# Designing a minibinder against UDP-glucose 4-epimerase

The target was a bacterial UDP-glucose 4-epimerase, the enzyme that interconverts UDP-glucose and UDP-galactose.

Target sequence: MGRRESLAVFGNDYPTEDGTGVRDYIHVMDLADGHVVAMEKLADKSGVHIYNLGAGVGSSVLDVVNAFSKACGKPINYHFAPRRDGDLPAYWADASKADRELNWRVTRTLDEMAQDILALAVTPSAGIPRLRTLL

The site included the target's helix around V28 to L42, the following loop and the strand from V48 to L53. Beside these lay a largely hydrophobic patch formed by Y25, V64, F68, M113 and I117.

Starting binder, 70 residues: MTLRELIVRALLSGRTILRFRDKKTGAVLSLIVDRSASEYGLLSPVGLTFEFPKPVDFDEDDIEDVTDEQ

Co-folded model of the target and the binder:
Amino acid sequence: MGRRESLAVFGNDYPTEDGTGVRDYIHVMDLADGHVVAMEKLADKSGVHIYNLGAGVGSSVLDVVNAFSKACGKPINYHFAPRRDGDLPAYWADASKADRELNWRVTRTLDEMAQDILALAVTPSAGIPRLRTLL
Amino acid sequence: MTLRELIVRALLSGRTILRFRDKKTGAVLSLIVDRSASEYGLLSPVGLTFEFPKPVDFDEDDIEDVTDEQ
């Protein structure tokens, strides 16, 4: 009998709202837009320019599971596993410089990230055409 | 192609260094696209460093990928 693989959730007893790790996740289109905006605004300036490109907010692993469950319309199989060495309870980027200096910030949600990743996974050979449609 | 399209493809495929030409001016630029560790298929934030030794002018809507050229 074949069982579906289950998503490992590393740690469930962190001092976070739901006990799982909290991380900053960013949509591929937002990240690409950040690169483009930076090139547009900085290409006429010499020197070295440094920015963090991130959403600036945290999402827990269970938030991610819920986003994928909503995107596919069914529960996601998962199980808890021990914490990994070196994992922090929570962290997220400080993207305030990019917001202030480039007028750039994320516009896409975790739900949209899950939706778009599942669309690419369902038709991997069609990834480039789907990407053009999203652009 | 647009620069946005090139960068998205690099992020999805794991390329880290891009070279592209502005078709109008012929200028060639290099960009490091840092694809940090991703989990669950999601992307992590990146630290972006741009270095321009001199100002350049380019049209991000009309570029050519030249990453593998000499």
């Amino acid at each position: 009998m074949g069982r579906r693989e289950s998503l490992a959730v590393f740690g469930n007893d962190y001092p976070t709202e739901d006990g799982t790790g909290v991380r900053d996740y960013i949509h591929v289109m937002d990240l690409a837009d950040g690169h483009v905006v930076a090139m547009e605004k900085l290409a006429d300036k010499s020197g070295v320019h440094i920015y963090n490109l991130g959403a600036g907010v945290g999402s827990s692993v269970l938030d991610v599971v819920n986003a994928f469950s909503k995107a596919c319309g069914k529960p996601i199989n998962y199980h808890f596993a021990p914490r990994r060495d070196g994992d922090l309870p929570a962290y997220w980027a400080d993207a305030s410089k990019a917001d202030r200096e480039l007028n750039w910030r994320v516009t896409r949600t975790l739900d949209e990230m899950a939706q778009d990743i599942l669309a690419l996974a369902v038709t991997p050979s069609a990834g480039i055409p789907r990407l053009r449609t999203l652009l | 192609m647009t620069l946005r399209e090139l960068i998205v493809r690099a992020l999805l495929s794991g390329r880290t260094i891009l070279r592209f030409r502005d078709k109008k001016t012929g200028a060639v630029l290099s960009l490091i696209v840092d694809r940090s560790a991703s989990e669950y298929g999601l992307l992590s934030p990146v630290g972006l460093t741009f270095e321009f030794p001199k100002p350049v002018d380019f049209d991000e809507d009309d570029i050519e990928d030249v990453t593998d050229e000499q």

The binder laid its first helix against the target's helix, reached the patch with a loop, and paired its third strand with the target's strand. All structures and binding outcomes here came from computer prediction, and none from an assay.

## 1. R4->K and I7->V

Predicted affinity increased with R4->K and I7->V, both in the binder's first helix. Lysine kept arginine's salt bridge to the target's D33, but lost the contact with L135 and sat near the like-charged R108. The smaller valine touched the target's A32 and H35, as isoleucine had. These contacts did not explain the gain, and neither mutation was tested alone. Both entered the running best.

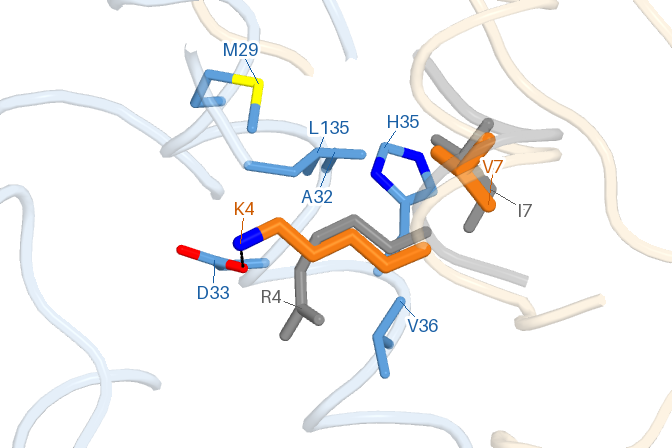
R4->K and I7->V near the target's A32, D33, H35 and L135, with old side chains gray, new ones orange and target residues blue. The close-ups each come from a single predicted structure, whose polar contacts are dashed; the text follows the consensus of the predictions, so the two can differ.

## 2. L12->M and L42->V

Combining L12->M in the first helix with L42->V in the loop gave what was expected to be a weaker binder. Methionine preserved the contact with the target's V28. Valine retained the target's Y25, F68 and M113 and added I117, but both it and the binder's Y40 lost touch with V64. The shorter side chain may have filled the patch less well, although the methionine could also have contributed. The pair was dropped.

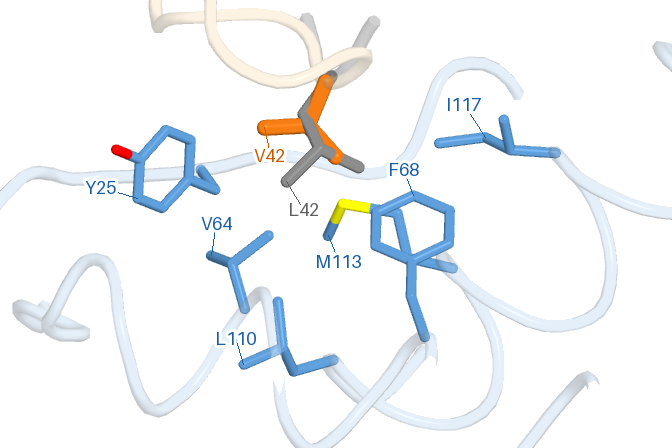
L42->V with the target's Y25, V64, F68, M113 and I117.

## 3. Y40->M and L43->F

With the loop mutations Y40->M and L43->F, predicted affinity decreased. Tyrosine had rested against the target's L7, V61 and V64, whereas methionine found no stable partner. Phenylalanine kept the backbone hydrogen bond to the target's I26 and extended its packing from V28 to I26 and L31. Losing the tyrosine's contacts plausibly outweighed these additions, but the step could not separate the two effects. Neither was kept.

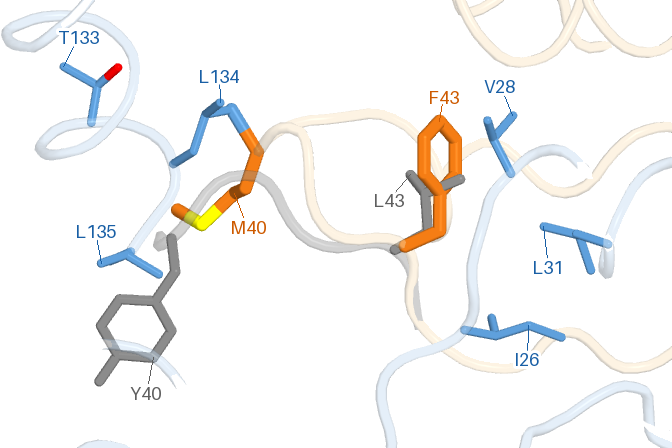
Y40->M and L43->F, with the old binder laid onto the new pose and the target's I26, V28 and L31 among the residues drawn.

## 4. L12->F

On its own, L12->F lowered predicted affinity. The ring kept this helix position in contact with the target's V28 and also reached L120, so no missing contact accounted for the result. A rigid aromatic group may simply have fitted less comfortably than leucine, which stayed in the running best.

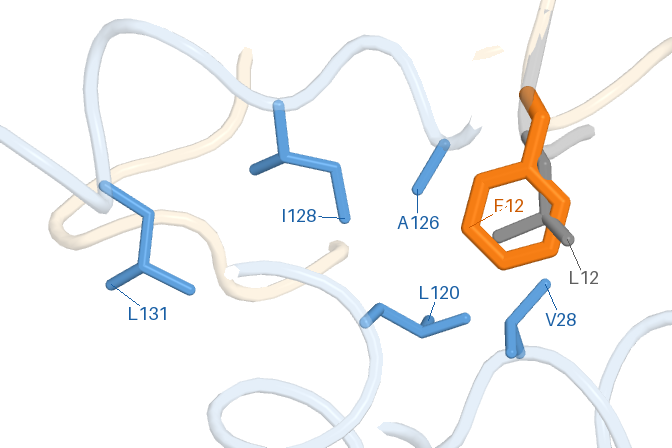
L12->F near the target's V28, L120, I128 and L131.

## 5. E5->K

The charge reversal E5->K, in the first helix, was expected to make a much weaker binder. Neither side chain contacted the target consistently, and the only loss was between the binder's E60 and the target's E40. That left the size of the effect unexplained, though altered electrostatics within the binder was one possibility. E5 was retained.

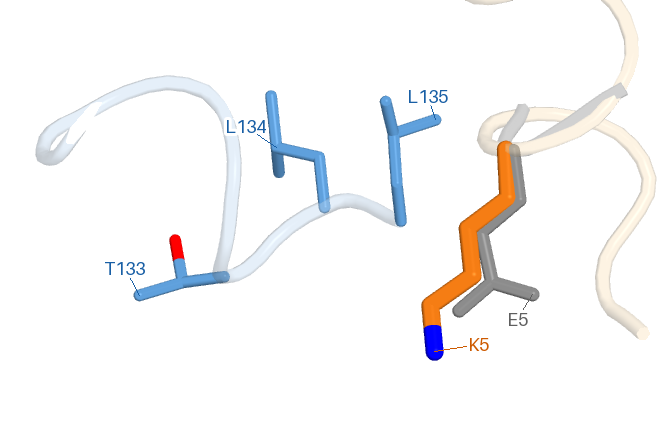
E5->K with the target's T133, L134 and L135.

## 6. L42->A

Predicted affinity decreased sharply with L42->A. The binder's leucine had nestled among the target's Y25, V64, F68 and M113, while the alanine variant could not be placed reliably, leaving its contacts unknown. A methyl group was probably too small to fill this patch. The mutation was rejected, and the result suggested that the leucine anchored the loop.

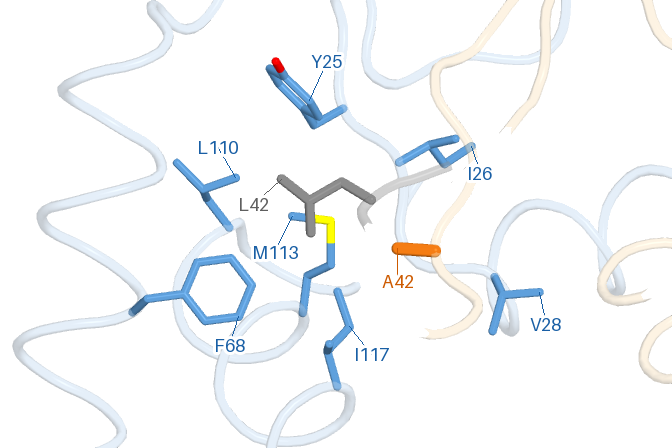
L42->A amid the target's Y25, F68, M113 and I117.

## 7. V56->K

V56->K, in the loop after the third strand, caused a large fall in predicted affinity. The valine's backbone had hydrogen-bonded to the target's A43, which lysine only grazed. The binder's F52 and F58 also lost A43, and its E60 moved away from the target's E40. Since lysine offers the same backbone groups, its long, charged side chain probably displaced the loop. Valine stayed.

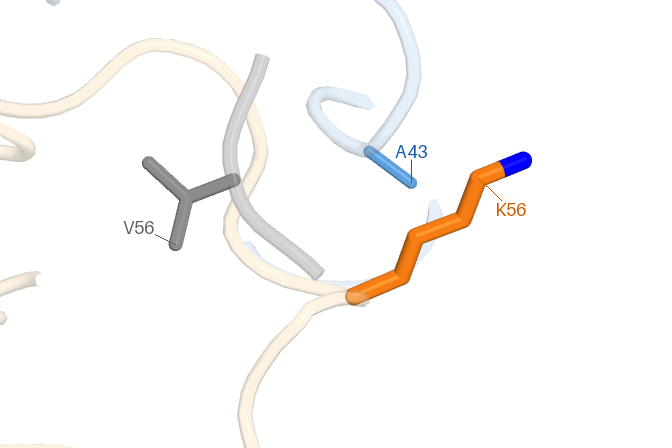
V56->K and the target's A43, with the old binder laid onto the new pose.

## 8. F52->P

A far weaker binder was expected from F52->P, just past the third strand. Phenylalanine had covered the target's M39, L42 and A43 and made a backbone hydrogen bond with G47. Proline merely touched G47. Elsewhere, the binder gained contacts with the target's H35 and Y25, but lost others, including its E39 salt bridge to the target's R84. Proline has no amide hydrogen and restricts the backbone, which may have disrupted the end of the strand pairing. It was discarded.

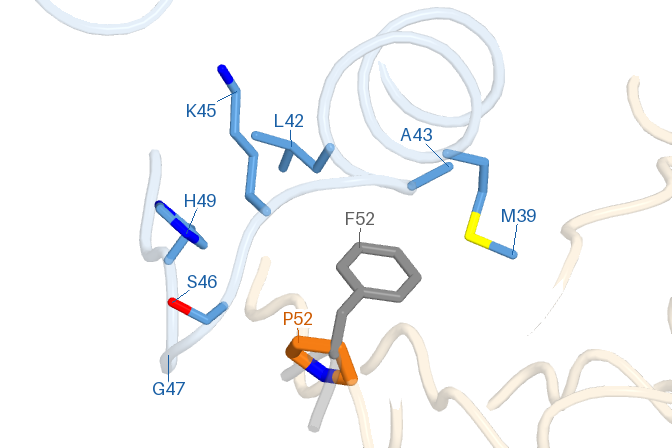
F52->P beside the target's M39, L42, A43 and G47.

## 9. L3->E

Predicted affinity dropped steeply after L3->E, near the start of the first helix. Leucine had lain against the target's V36 and M39, and the glutamate variant yielded no trustworthy placement. Pressing a carboxylate against nonpolar side chains costs hydration without supplying a charged partner, a likely reason for the loss. The running best kept L3.

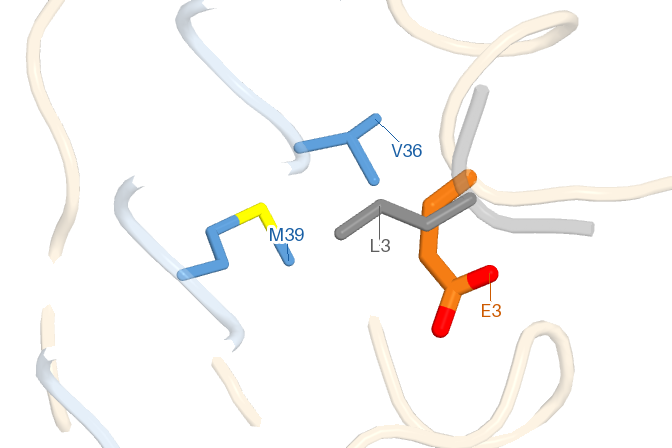
L3->E facing the target's V36 and M39.

## 10. K4->W

K4->W was expected to give a weaker binder. Tryptophan spread over the target's M29, A32, D33 and V36, but replaced the salt bridge to D33 with a hydrogen bond, and the binder's V8 lost M29. A positive charge opposite this aspartate appeared more useful than a broad ring, so the extra packing did not compensate. Lysine remained.

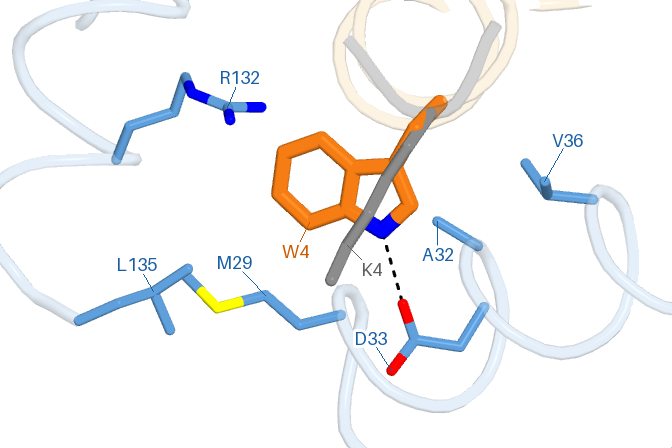
K4->W with the target's M29, A32, D33 and V36.

## 11. L11->I and P45->Q

Together, L11->I in the first helix and P45->Q in the loop greatly decreased predicted affinity. Isoleucine held the target's V28 and L31 but lost A32. Glutamine kept D24 and A93 on the target, exchanged G54 for Y91 and added a backbone hydrogen bond with D24. The binder's F20 and V46 lost their packing against the target's M39 and L53, respectively. Either altered branching in the helix or a looser loop could have been responsible, and both mutations were abandoned.

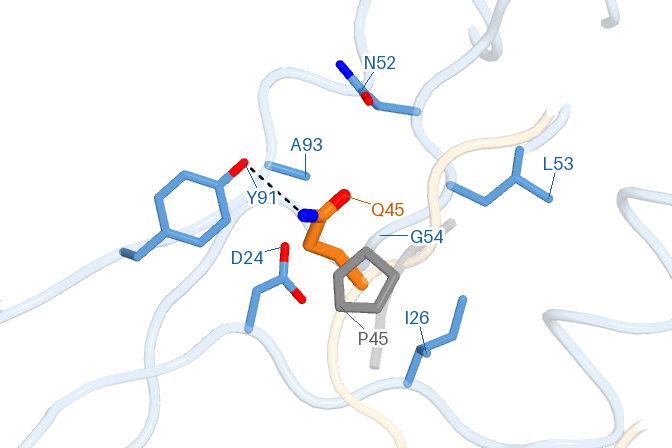
P45->Q near the target's D24, G54, Y91 and A93.

## 12. E60->V

Predicted affinity increased with the loop mutation E60->V. Glutamate had touched the target's V36 and E40, bringing two negative charges together. Valine kept both contacts and added the target's M39, although the binder's F58 lost M39 and A43. Relief of charge repulsion, along with a better match to the nonpolar helix face, probably explained the gain. V60 joined the running best.

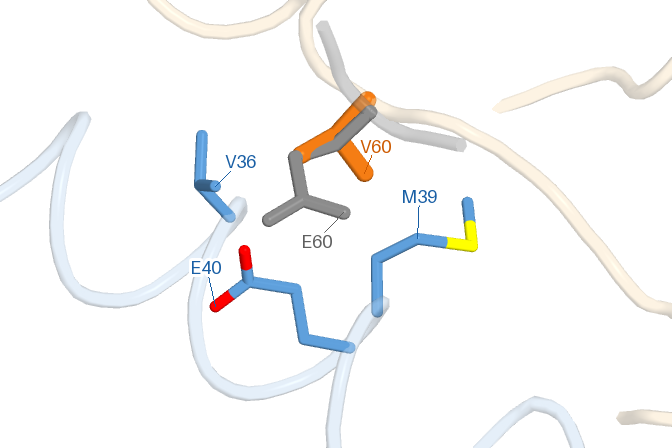
E60->V against the target's V36, M39 and E40.

## 13. L42->M and G47->V

Predicted affinity was essentially unchanged by L42->M in the loop and G47->V in the third strand. Methionine retained leucine's partners and also reached the target's L110, A114 and I117. Valine, like glycine, only skimmed the target's strand. The patch seemed to accept a long, flexible hydrophobic residue, though the two mutations might have offset each other. The running best stood.

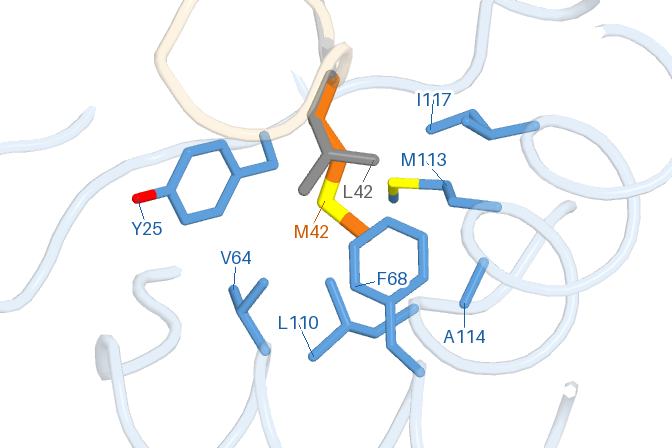
L42->M among the target's Y25, V64, F68, L110, M113, A114 and I117.

## 14. F52->Q

F52->Q was expected to produce a stronger binder. Glutamine gave up the ring's contacts with the target's M39 and L42, but kept the backbone bond to G47, hydrogen-bonded to the backbone of A43 and touched K45. Meanwhile, the binder's F50 shifted from the target's A38 onto L42 and A43, and the binder's L31 replaced its L29 against the target's M39.

A polar side chain may have suited the exposed backbone at this helix end, with neighbors covering the hydrophobic surface. In hindsight, proline's effect in step 8 probably arose more from the backbone than from losing the ring. Q52 was carried forward.

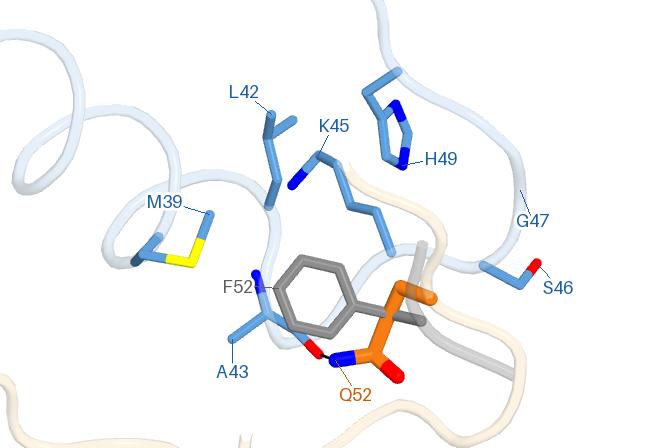
F52->Q with the target's M39, L42, A43, K45 and G47.

## 15. T49->I and E51->V

The third-strand mutations T49->I and E51->V decreased predicted affinity. Position 49 stayed at the fringe of the target's V48, H49 and I50, while valine only brushed the V48 that glutamate had rested on. The binder's L48 and F50 lost the target's H35 and A43, respectively, though its F58 regained M39 and A43. The added hydrophobic groups apparently found little to bury against. Neither was isolated, and neither was kept.

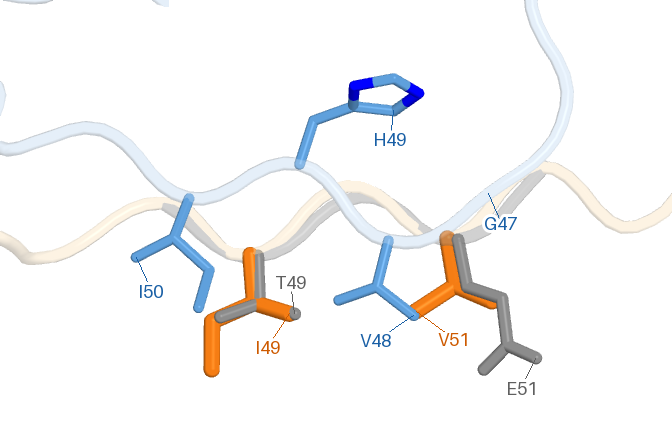
T49->I and E51->V alongside the target's G47, V48, H49 and I50.

## 16. Y40->F

With Y40->F in the loop, predicted affinity decreased greatly. The ring still met the target's L7 and V64 but traded V61 for F68. The binder's E39 lost its salt bridge to the target's R84, and its V56 lost a backbone bond with the target's D44. No hydrogen bond had been seen for the tyrosine hydroxyl, so its role remained uncertain, but it may have helped position the loop. Tyrosine was retained.

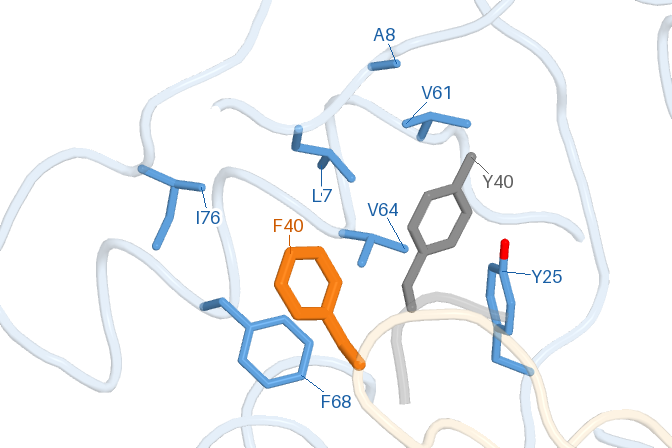
Y40->F near the target's L7, V61, V64 and F68.

## What the predictions favored

The best design emerged at step 14 and carried R4->K, I7->V, F52->Q and E60->V. Its interface was modelled with confidence, and it was expected to be a much stronger binder than the start.

Final sequence: MTLKELVVRALLSGRTILRFRDKKTGAVLSLIVDRSASEYGLLSPVGLTFEQPKPVDFDVDDIEDVTDEQ

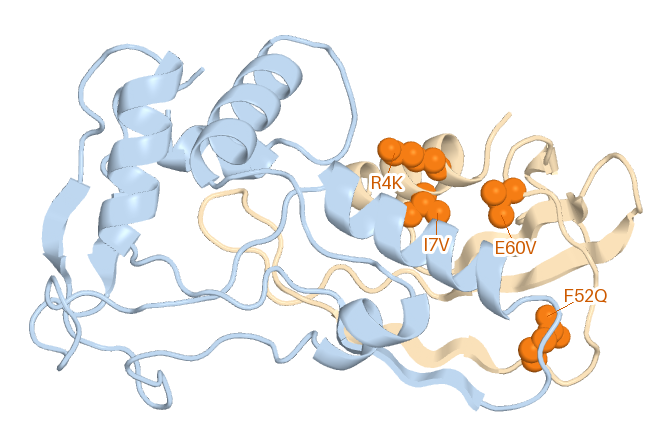
The final complex, with the target pale blue, the binder pale orange and side chains differing from the start shown as orange spheres.

Along the target's helix, the predictions favored aliphatic residues at binder positions 3, 7, 11, 12 and 60, and a positive charge at position 4 opposite the target's D33. In the binder's loop, they favored tyrosine at 40 and a hydrophobic residue the size of leucine or methionine at 42. The binder's V46, L48 and F50, never mutated, supplied strand pairing and packing. Beyond them, glutamine at 52 and valine at 56 suited the backbone around the target's A43.

The predictions disfavored acidic side chains facing the target's V36, M39 or E40. In the binder, they also argued against shrinking residue 42, removing the hydroxyl at 40, and placing proline at 52, lysine at 5 or 56, or the large rings tried at 4 and 12. Additional contacts alone were a poor guide to predicted affinity.